# Design review: a minibinder for bacterial prolyl oligopeptidase

Target, bacterial prolyl oligopeptidase: MISFAQVRIARPTNQLTKVIPFYTEGLGLPQLSSFTDHAGYSGVMVGLPGREYHLEFTQHEAGSPGAAPTKDNLLVLYIPDPTEFSKAVVRLQNLGYFPVSPENPYWQDKSFTFEDPDGWRVVLFRGTWGEVE

Starting binder: SKEKRKKLYELGQELADKAEKYYKEKGLKDDEVVLILVAENEKDKKVFFVFILGDKQYAANTEEEQKKAVEELIKRYGEVLGELAEKVKKVLDE

Structure prediction before any mutation:
Amino acid sequence: MISFAQVRIARPTNQLTKVIPFYTEGLGLPQLSSFTDHAGYSGVMVGLPGREYHLEFTQHEAGSPGAAPTKDNLLVLYIPDPTEFSKAVVRLQNLGYFPVSPENPYWQDKSFTFEDPDGWRVVLFRGTWGEVE
Amino acid sequence: SKEKRKKLYELGQELADKAEKYYKEKGLKDDEVVLILVAENEKDKKVFFVFILGDKQYAANTEEEQKKAVEELIKRYGEVLGELAEKVKKVLDE
């Protein structure tokens, strides 16, 4: 098994200013860093509290791939506490983001699927993975 | 109206508190979870609900969605929460 310190998931956008509030205001994730005019790119890094994982959103001055490539590209956040799960759902609803139907019906129960402004999907799942009943 | 929204929020809070008490007293069975969160958005002049009703859940943002969720709440938890749920339903029908 390889050894590594951190994980970054990078995603392109043509609407950086619209995408970031979904993650920072909606999901409550901290903005860790940003940059402008680096080889034609601007970007924002969004962290995950207490994790060695962050998201990076980049926009190229000449244009980037805009939309999510499929409805099956998921970021899944497991939130086992029903109160915290409900609070996360309400935060997104307060910003005007409402659940959409998942492509894989596995996500229909105990979770809500949301789309960011580019159609990248985030699943908030009420539970944890690895404890099967 | 503002009066309807305030009434709905207050009844929703009372319903949420009773549901949380019942859920905690009943334990941590996933198929018996009942949890309600209500919030008011001043910008949109709306009350939002999240209902967790065992294996079902609703992000109830419209009055139509709220009525549907409350009806399910009455079906599943009417013995415990029915009185408050009927009051919420009545406000939604006003």

All structures and binding effects described here were computed, and none was measured.

## 1. Q57P and N61S

With Q57P and N61S, the binder's predicted affinity fell, so the start remained the working design. Binder Gln57 had packed against target Lys110 and Phe112 and hydrogen-bonded to Arg126 and the Ser111 backbone, while binder Asn61 had met target Gln93 and Phe98. The candidate could not be placed reliably, and neither swap could be blamed alone.

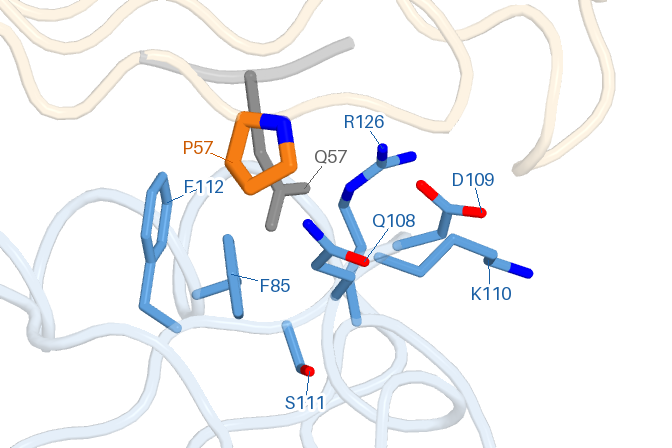
Q57P overlaid on the earlier pose near target Ser111 and Phe112, with the old side chain gray, the new one orange and target residues blue. These views use one predicted model apiece and draw its polar contacts as dashes; the text goes by what most predictions agree on, which may be fewer bonds.

## 2. K21E and Q57K

Predicted affinity for the candidate with K21E and Q57K went down. Binder Lys21, in the first helix, had made no lasting target contact, whereas Gln57 in its third strand had made several. The new pose was uncertain, and the pair was dropped.

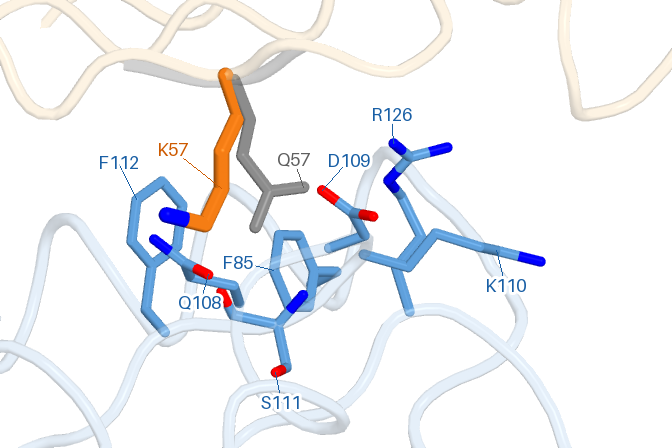
Q57K overlaid on the earlier pose near target Lys110, Phe112 and Arg126.

## 3. A59F

With A59F in place, the modelled binder plausibly bound worse. Its Ala59, in the third strand, had fitted against target Pro99 and Phe112. No dependable pose emerged, perhaps because a phenyl ring was too large for that space. Alanine stayed.

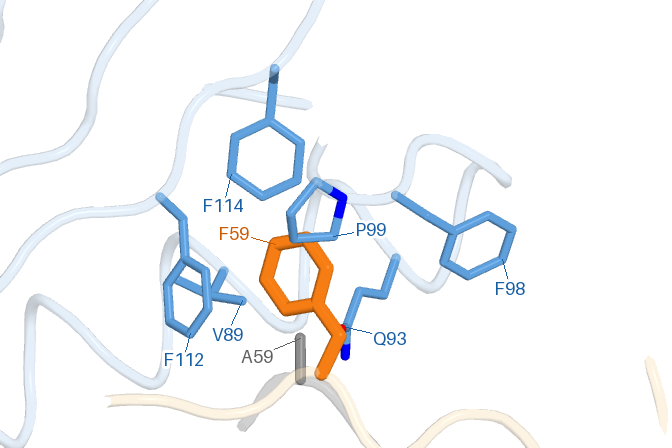
A59F overlaid on the earlier pose near target Phe98, Pro99 and Phe112.

## 4. Q57K

Q57K alone made predicted binding weaker and left the pose unresolved. A positive charge may have been unwelcome beside target Lys110 and Arg126, where the neutral glutamine had sat. The working design kept Gln57.

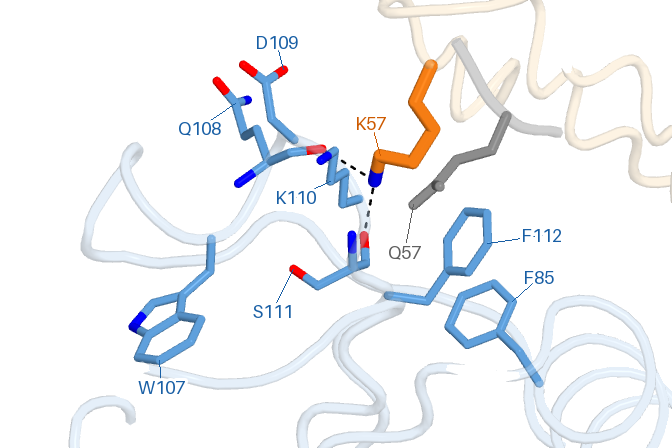
Q57K with target Asp109, Lys110, Ser111 and Phe112.

## 5. D44L

With D44L, computed affinity rose, and the swap entered the working design. In a binder loop, Asp44 had grazed target Asn94; leucine brushed Gln93 and Gly96 as well. Binder Asn41 gained another hydrogen bond to target Asn94, while binder Leu35 and Ile52 lost their packing on target Pro82. Since leucine touched so lightly, the benefit may have come from removing a charge or settling the loop.

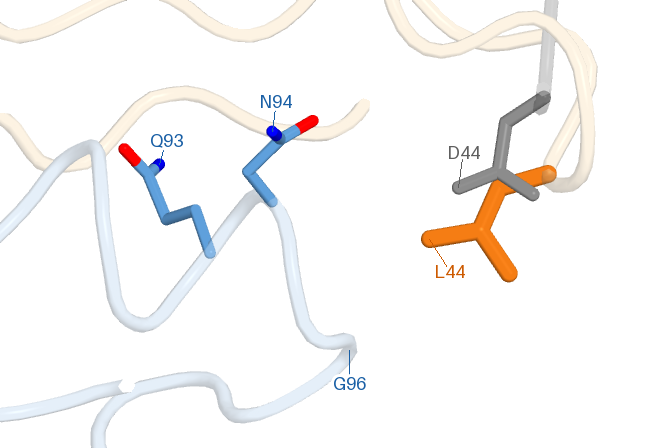
D44L with target Gln93, Asn94 and Gly96.

## 6. L35D

Predicted affinity for the L35D candidate went down, and it was set aside. Leu35, in the binder's first strand, had rested on target Thr83, whereas aspartate only skimmed Pro82, Thr83 and Ser86. Binder Ile52 also traded target Phe85 for Pro82. The carboxylate probably lost some water without gaining hydrogen bonds in return.

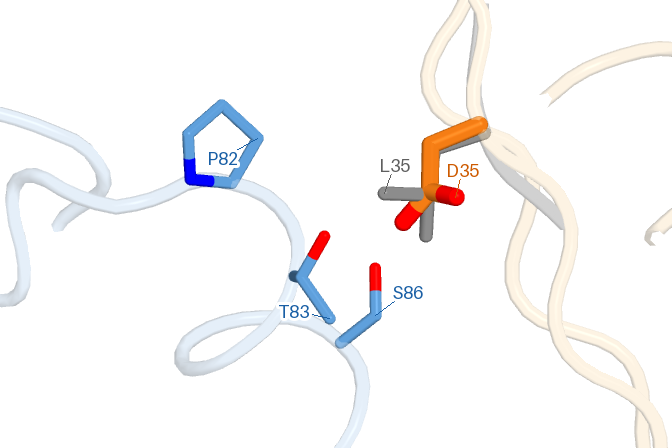
L35D with target Pro82, Thr83 and Ser86.

## 7. I52L

With I52L in place, the binder was expected to bind about as well as before. Leucine preserved this second-strand position's contacts with target Phe85 and Arg126 and added Pro82, which binder Leu35 also regained. Either aliphatic shape seemed to serve, and Ile52 stayed.

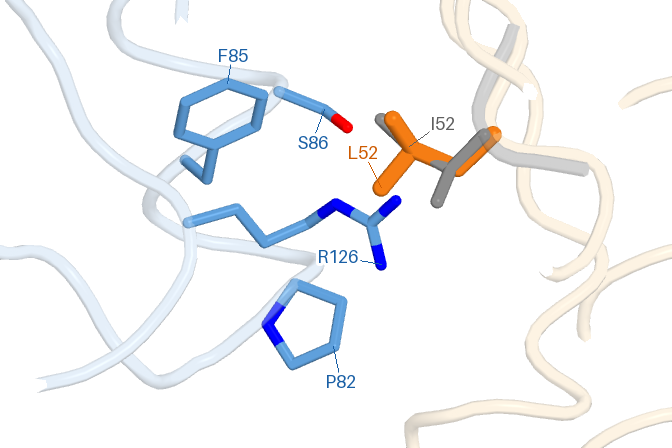
I52L with target Pro82, Phe85 and Arg126.

## 8. L35V and L44E

L35V and L44E together made modelled binding weaker, and neither was kept. Binder Val35 lay against target Pro82 instead of Thr83, and binder Glu44 lost leucine's light contacts around target Asn94. The shorter strand residue, the returning loop charge or both could have been responsible.

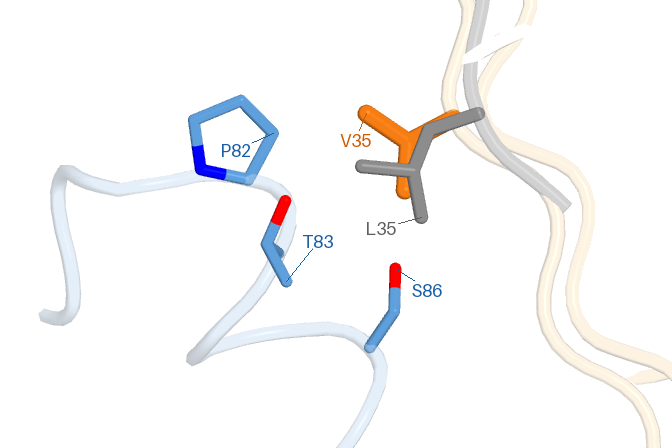
L35V with target Pro82, Thr83 and Ser86.

## 9. N41D

With N41D, predicted affinity fell sharply. Asn41, in the binder's first strand, had packed against target Asn94 and made two hydrogen bonds with it, one to the backbone. Aspartate lacks the amide's hydrogen-bond donor, a likely cause, although the candidate's pose was too uncertain to confirm it. Asn41 stayed.

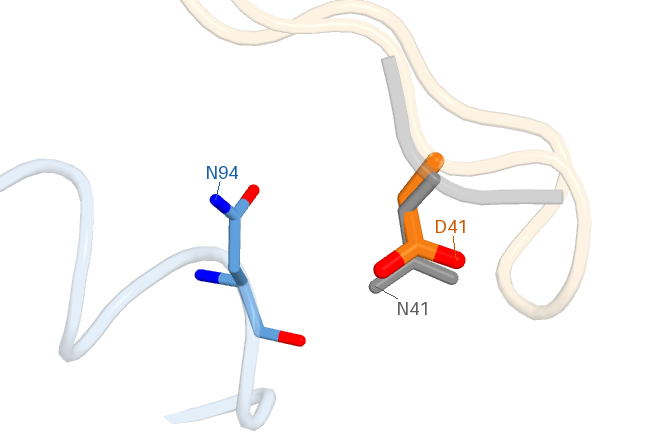
N41D with target Asn94.

## 10. F49H

Predicted affinity for the F49H candidate went down, so Phe49 was retained. This residue in the binder's second strand had hydrogen-bonded through its backbone to target Gln93; histidine held no steady contact. Binder Leu35 and Ile52 picked up target Pro82, and Ile52 left target Phe85. The effect was probably indirect, with phenylalanine helping to position the binder's strand.

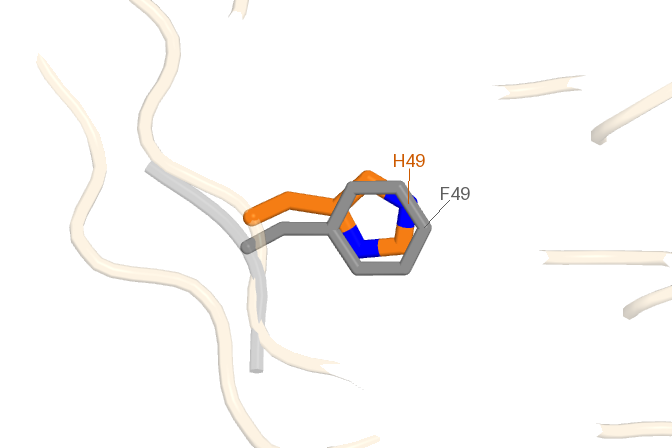
F49H, with no target residue near enough to draw.

## 11. N61S

With N61S in place, the modelled binder plausibly bound better, and the swap joined D44L in the working design. Both residues at this loop position leaned on target Phe98, so the contacts did not explain the gain. The result did point to proline as the likelier problem in the first candidate.

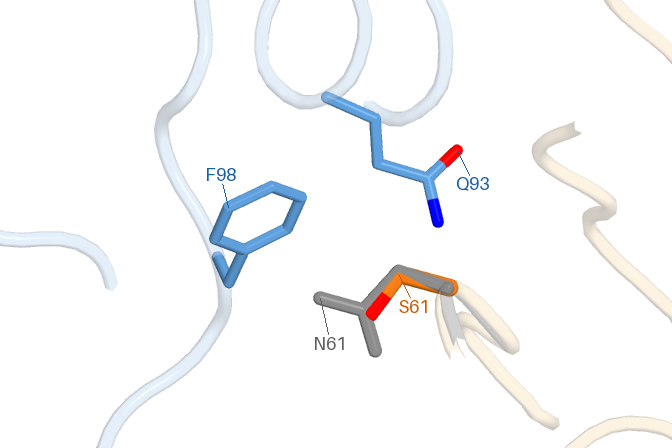
N61S with target Gln93 and Phe98.

## 12. L35D

L35D, now tried with Ser61 present, made computed binding weaker. Aspartate again exchanged packing on target Thr83 for glancing contact with Pro82, Thr83 and Ser86. Binder Ile52 gained target Pro82, but binder Phe49 lost its backbone bond to target Gln93. The working design was unchanged.

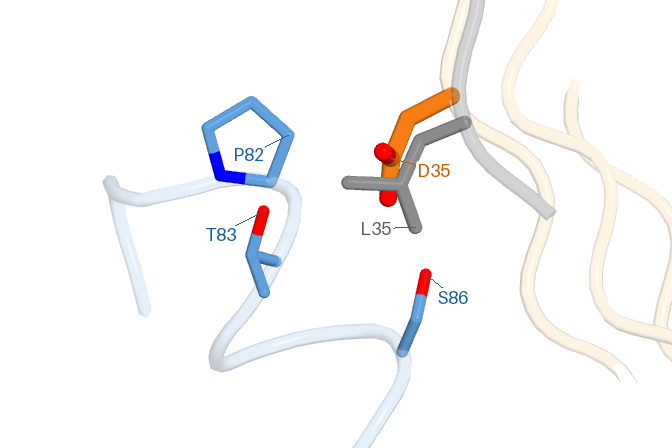
L35D beside target Pro82, Thr83 and Ser86.

## 13. Q57T

With Q57T, predicted affinity fell steeply, and the swap was rejected. Threonine still touched target Phe85 and Phe112 and hydrogen-bonded to Arg126, but lost Lys110 and the Ser111 backbone. It was probably too short to reach them. Elsewhere, binder Phe49 lost target Gln93, and binder Ile52 moved from target Phe85 to Pro82.

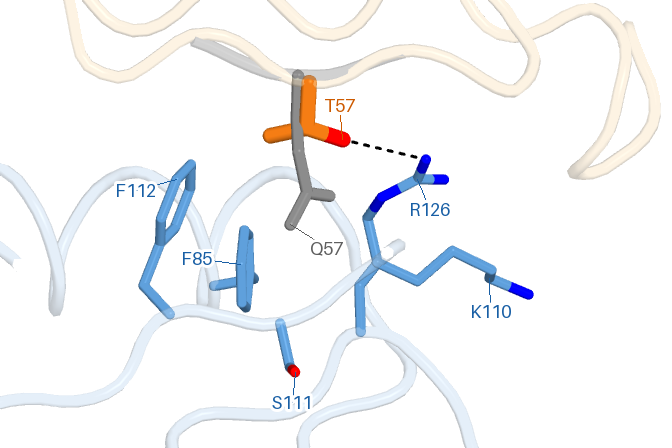
Q57T with target Phe85, Lys110, Ser111, Phe112 and Arg126.

## 14. L35D and L37A

Predicted affinity for the candidate with L35D and L37A went up, and both swaps were carried forward. Binder Asp35 now packed against target Pro82 and Thr83 and hydrogen-bonded to Thr83 and Ser86. Its strand neighbour Ala37 kept target Ser86 and Val90 but gave up Lys87. Binder Glu20, Tyr23 and Ala39 gained contacts with target Thr83, Pro82 and Val90 respectively, although binder Asn41 and Phe49 each lost a hydrogen bond.

Removing the bulky Leu37 may have let aspartate approach the two target hydroxyls. L37A was never tried alone, so its own share remained unknown.

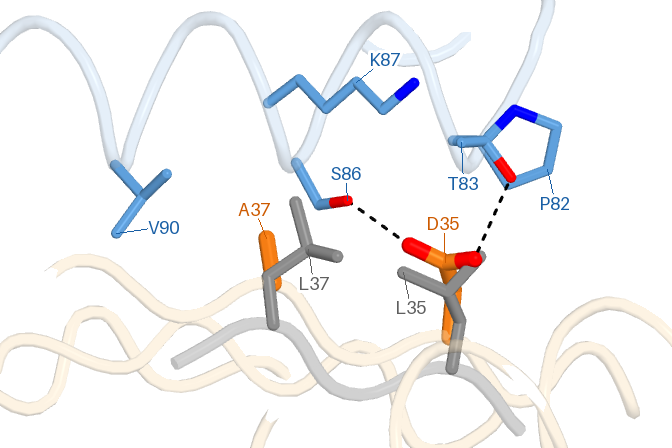
L35D and L37A with target Pro82, Thr83, Ser86, Lys87 and Val90.

## 15. N41D

With N41D placed in the new working design, the binder was expected to bind worse. Its hydrogen bond to the backbone of target Asn94 dwindled to a faint touch, again suggesting that the amide donor mattered. Asn41 was kept.

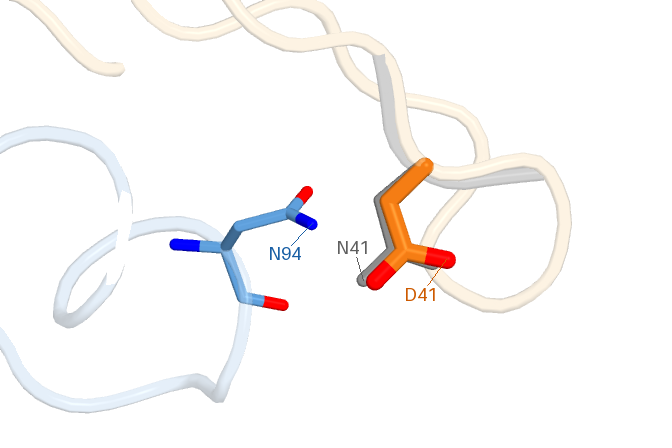
N41D beside target Asn94.

## 16. E20D

E20D made little difference to predicted binding. Glu20, in the binder's first helix, had packed against target Thr83, and the shorter aspartate hydrogen-bonded to it instead. The two contacts appeared to be of similar value, and Glu20 stayed.

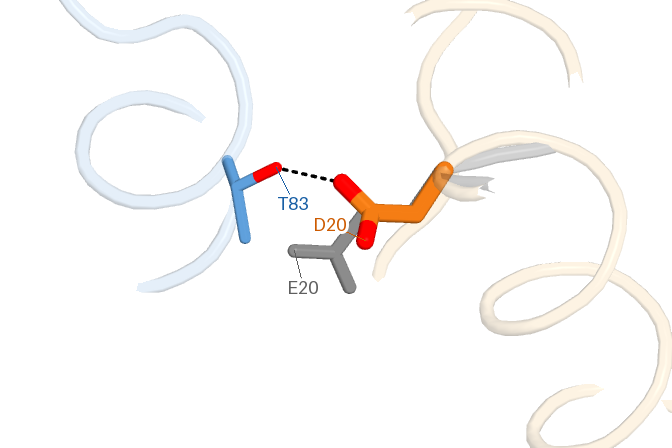
E20D with target Thr83.

## 17. Q57I

With Q57I, computed affinity stayed about where it was. Isoleucine lost the bond to the target's Ser111 backbone but spread over Phe85, Asp109, Lys110, Ser111 and Phe112, while binder Ile52 gained target Pro82. Broader packing may have offset the missing bond, as the smaller threonine could not in an earlier design. Gln57 remained.

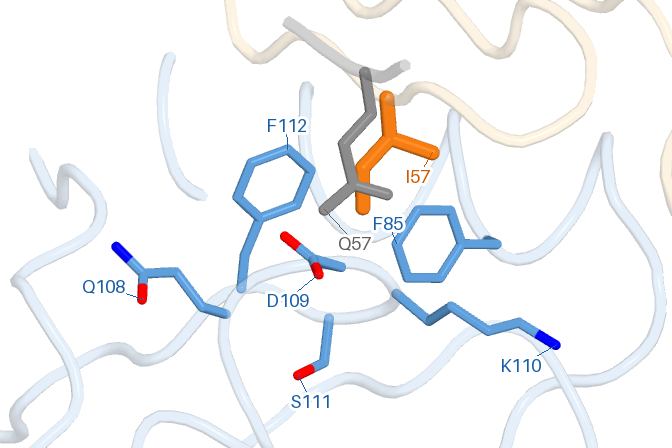
Q57I with target Phe85, Asp109, Lys110, Ser111 and Phe112.

## 18. A39I

Predicted affinity for the A39I candidate stayed much the same, and the swap was not adopted. Both side chains at this first-strand position met target Val90 and Asn94. Binder Asn41 and Phe49 recovered hydrogen bonds to target Asn94 and Gln93 respectively, and the contacts did not show why this brought no gain.

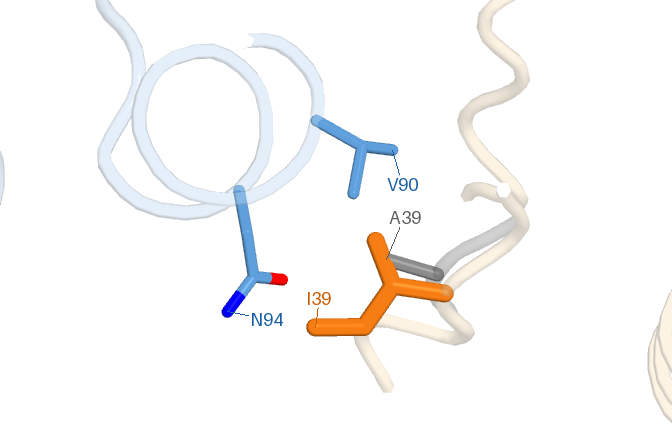
A39I with target Val90 and Asn94.

## The final design and what the target favored

The best design carried L35D, L37A, D44L and N61S. It was predicted to bind far better than the start, with a confidently modelled interface.

Final binder: SKEKRKKLYELGQELADKAEKYYKEKGLKDDEVVDIAVAENEKLKKVFFVFILGDKQYAASTEEEQKKAVEELIKRYGEVLGELAEKVKKVLDE

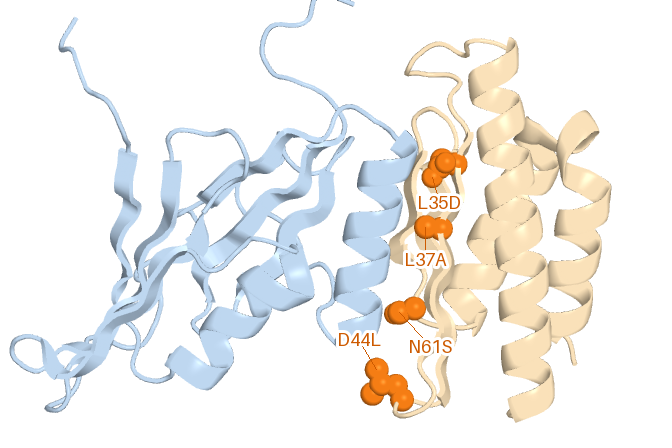
The final complex, with the target pale blue, the binder pale orange and side chains that differ from the start as orange spheres.

The predictions favored a largely hydrophobic binder sheet laid across the target helix running from Pro82 to Asn94. Binder Phe48 covered target Gln93, Asn94 and Phe98, and binder Val50 covered target Ser86, Val89 and Val90, though neither was varied. Isoleucine or leucine at binder position 52 suited target Phe85 and Arg126, and a small residue at 59 suited target Pro99 and Phe112.

Around that core, the models preferred an amide at binder position 41 for target Asn94, and an uncharged residue at 57 able to reach target Lys110 and Ser111, either glutamine or isoleucine. Binder Asp35 was favored only alongside Ala37. In the binder's loops, leucine was preferred at 44 and serine at 61, while the unvaried Asp30 formed salt bridges with target Lys110 and Arg126. Binder position 20 accepted either acid, and 39 either alanine or isoleucine.

On the binder, the predictions argued against aspartate at 41, lysine, threonine and probably proline at 57, phenylalanine at 59, histidine at 49, and aspartate at 35 while leucine occupied 37.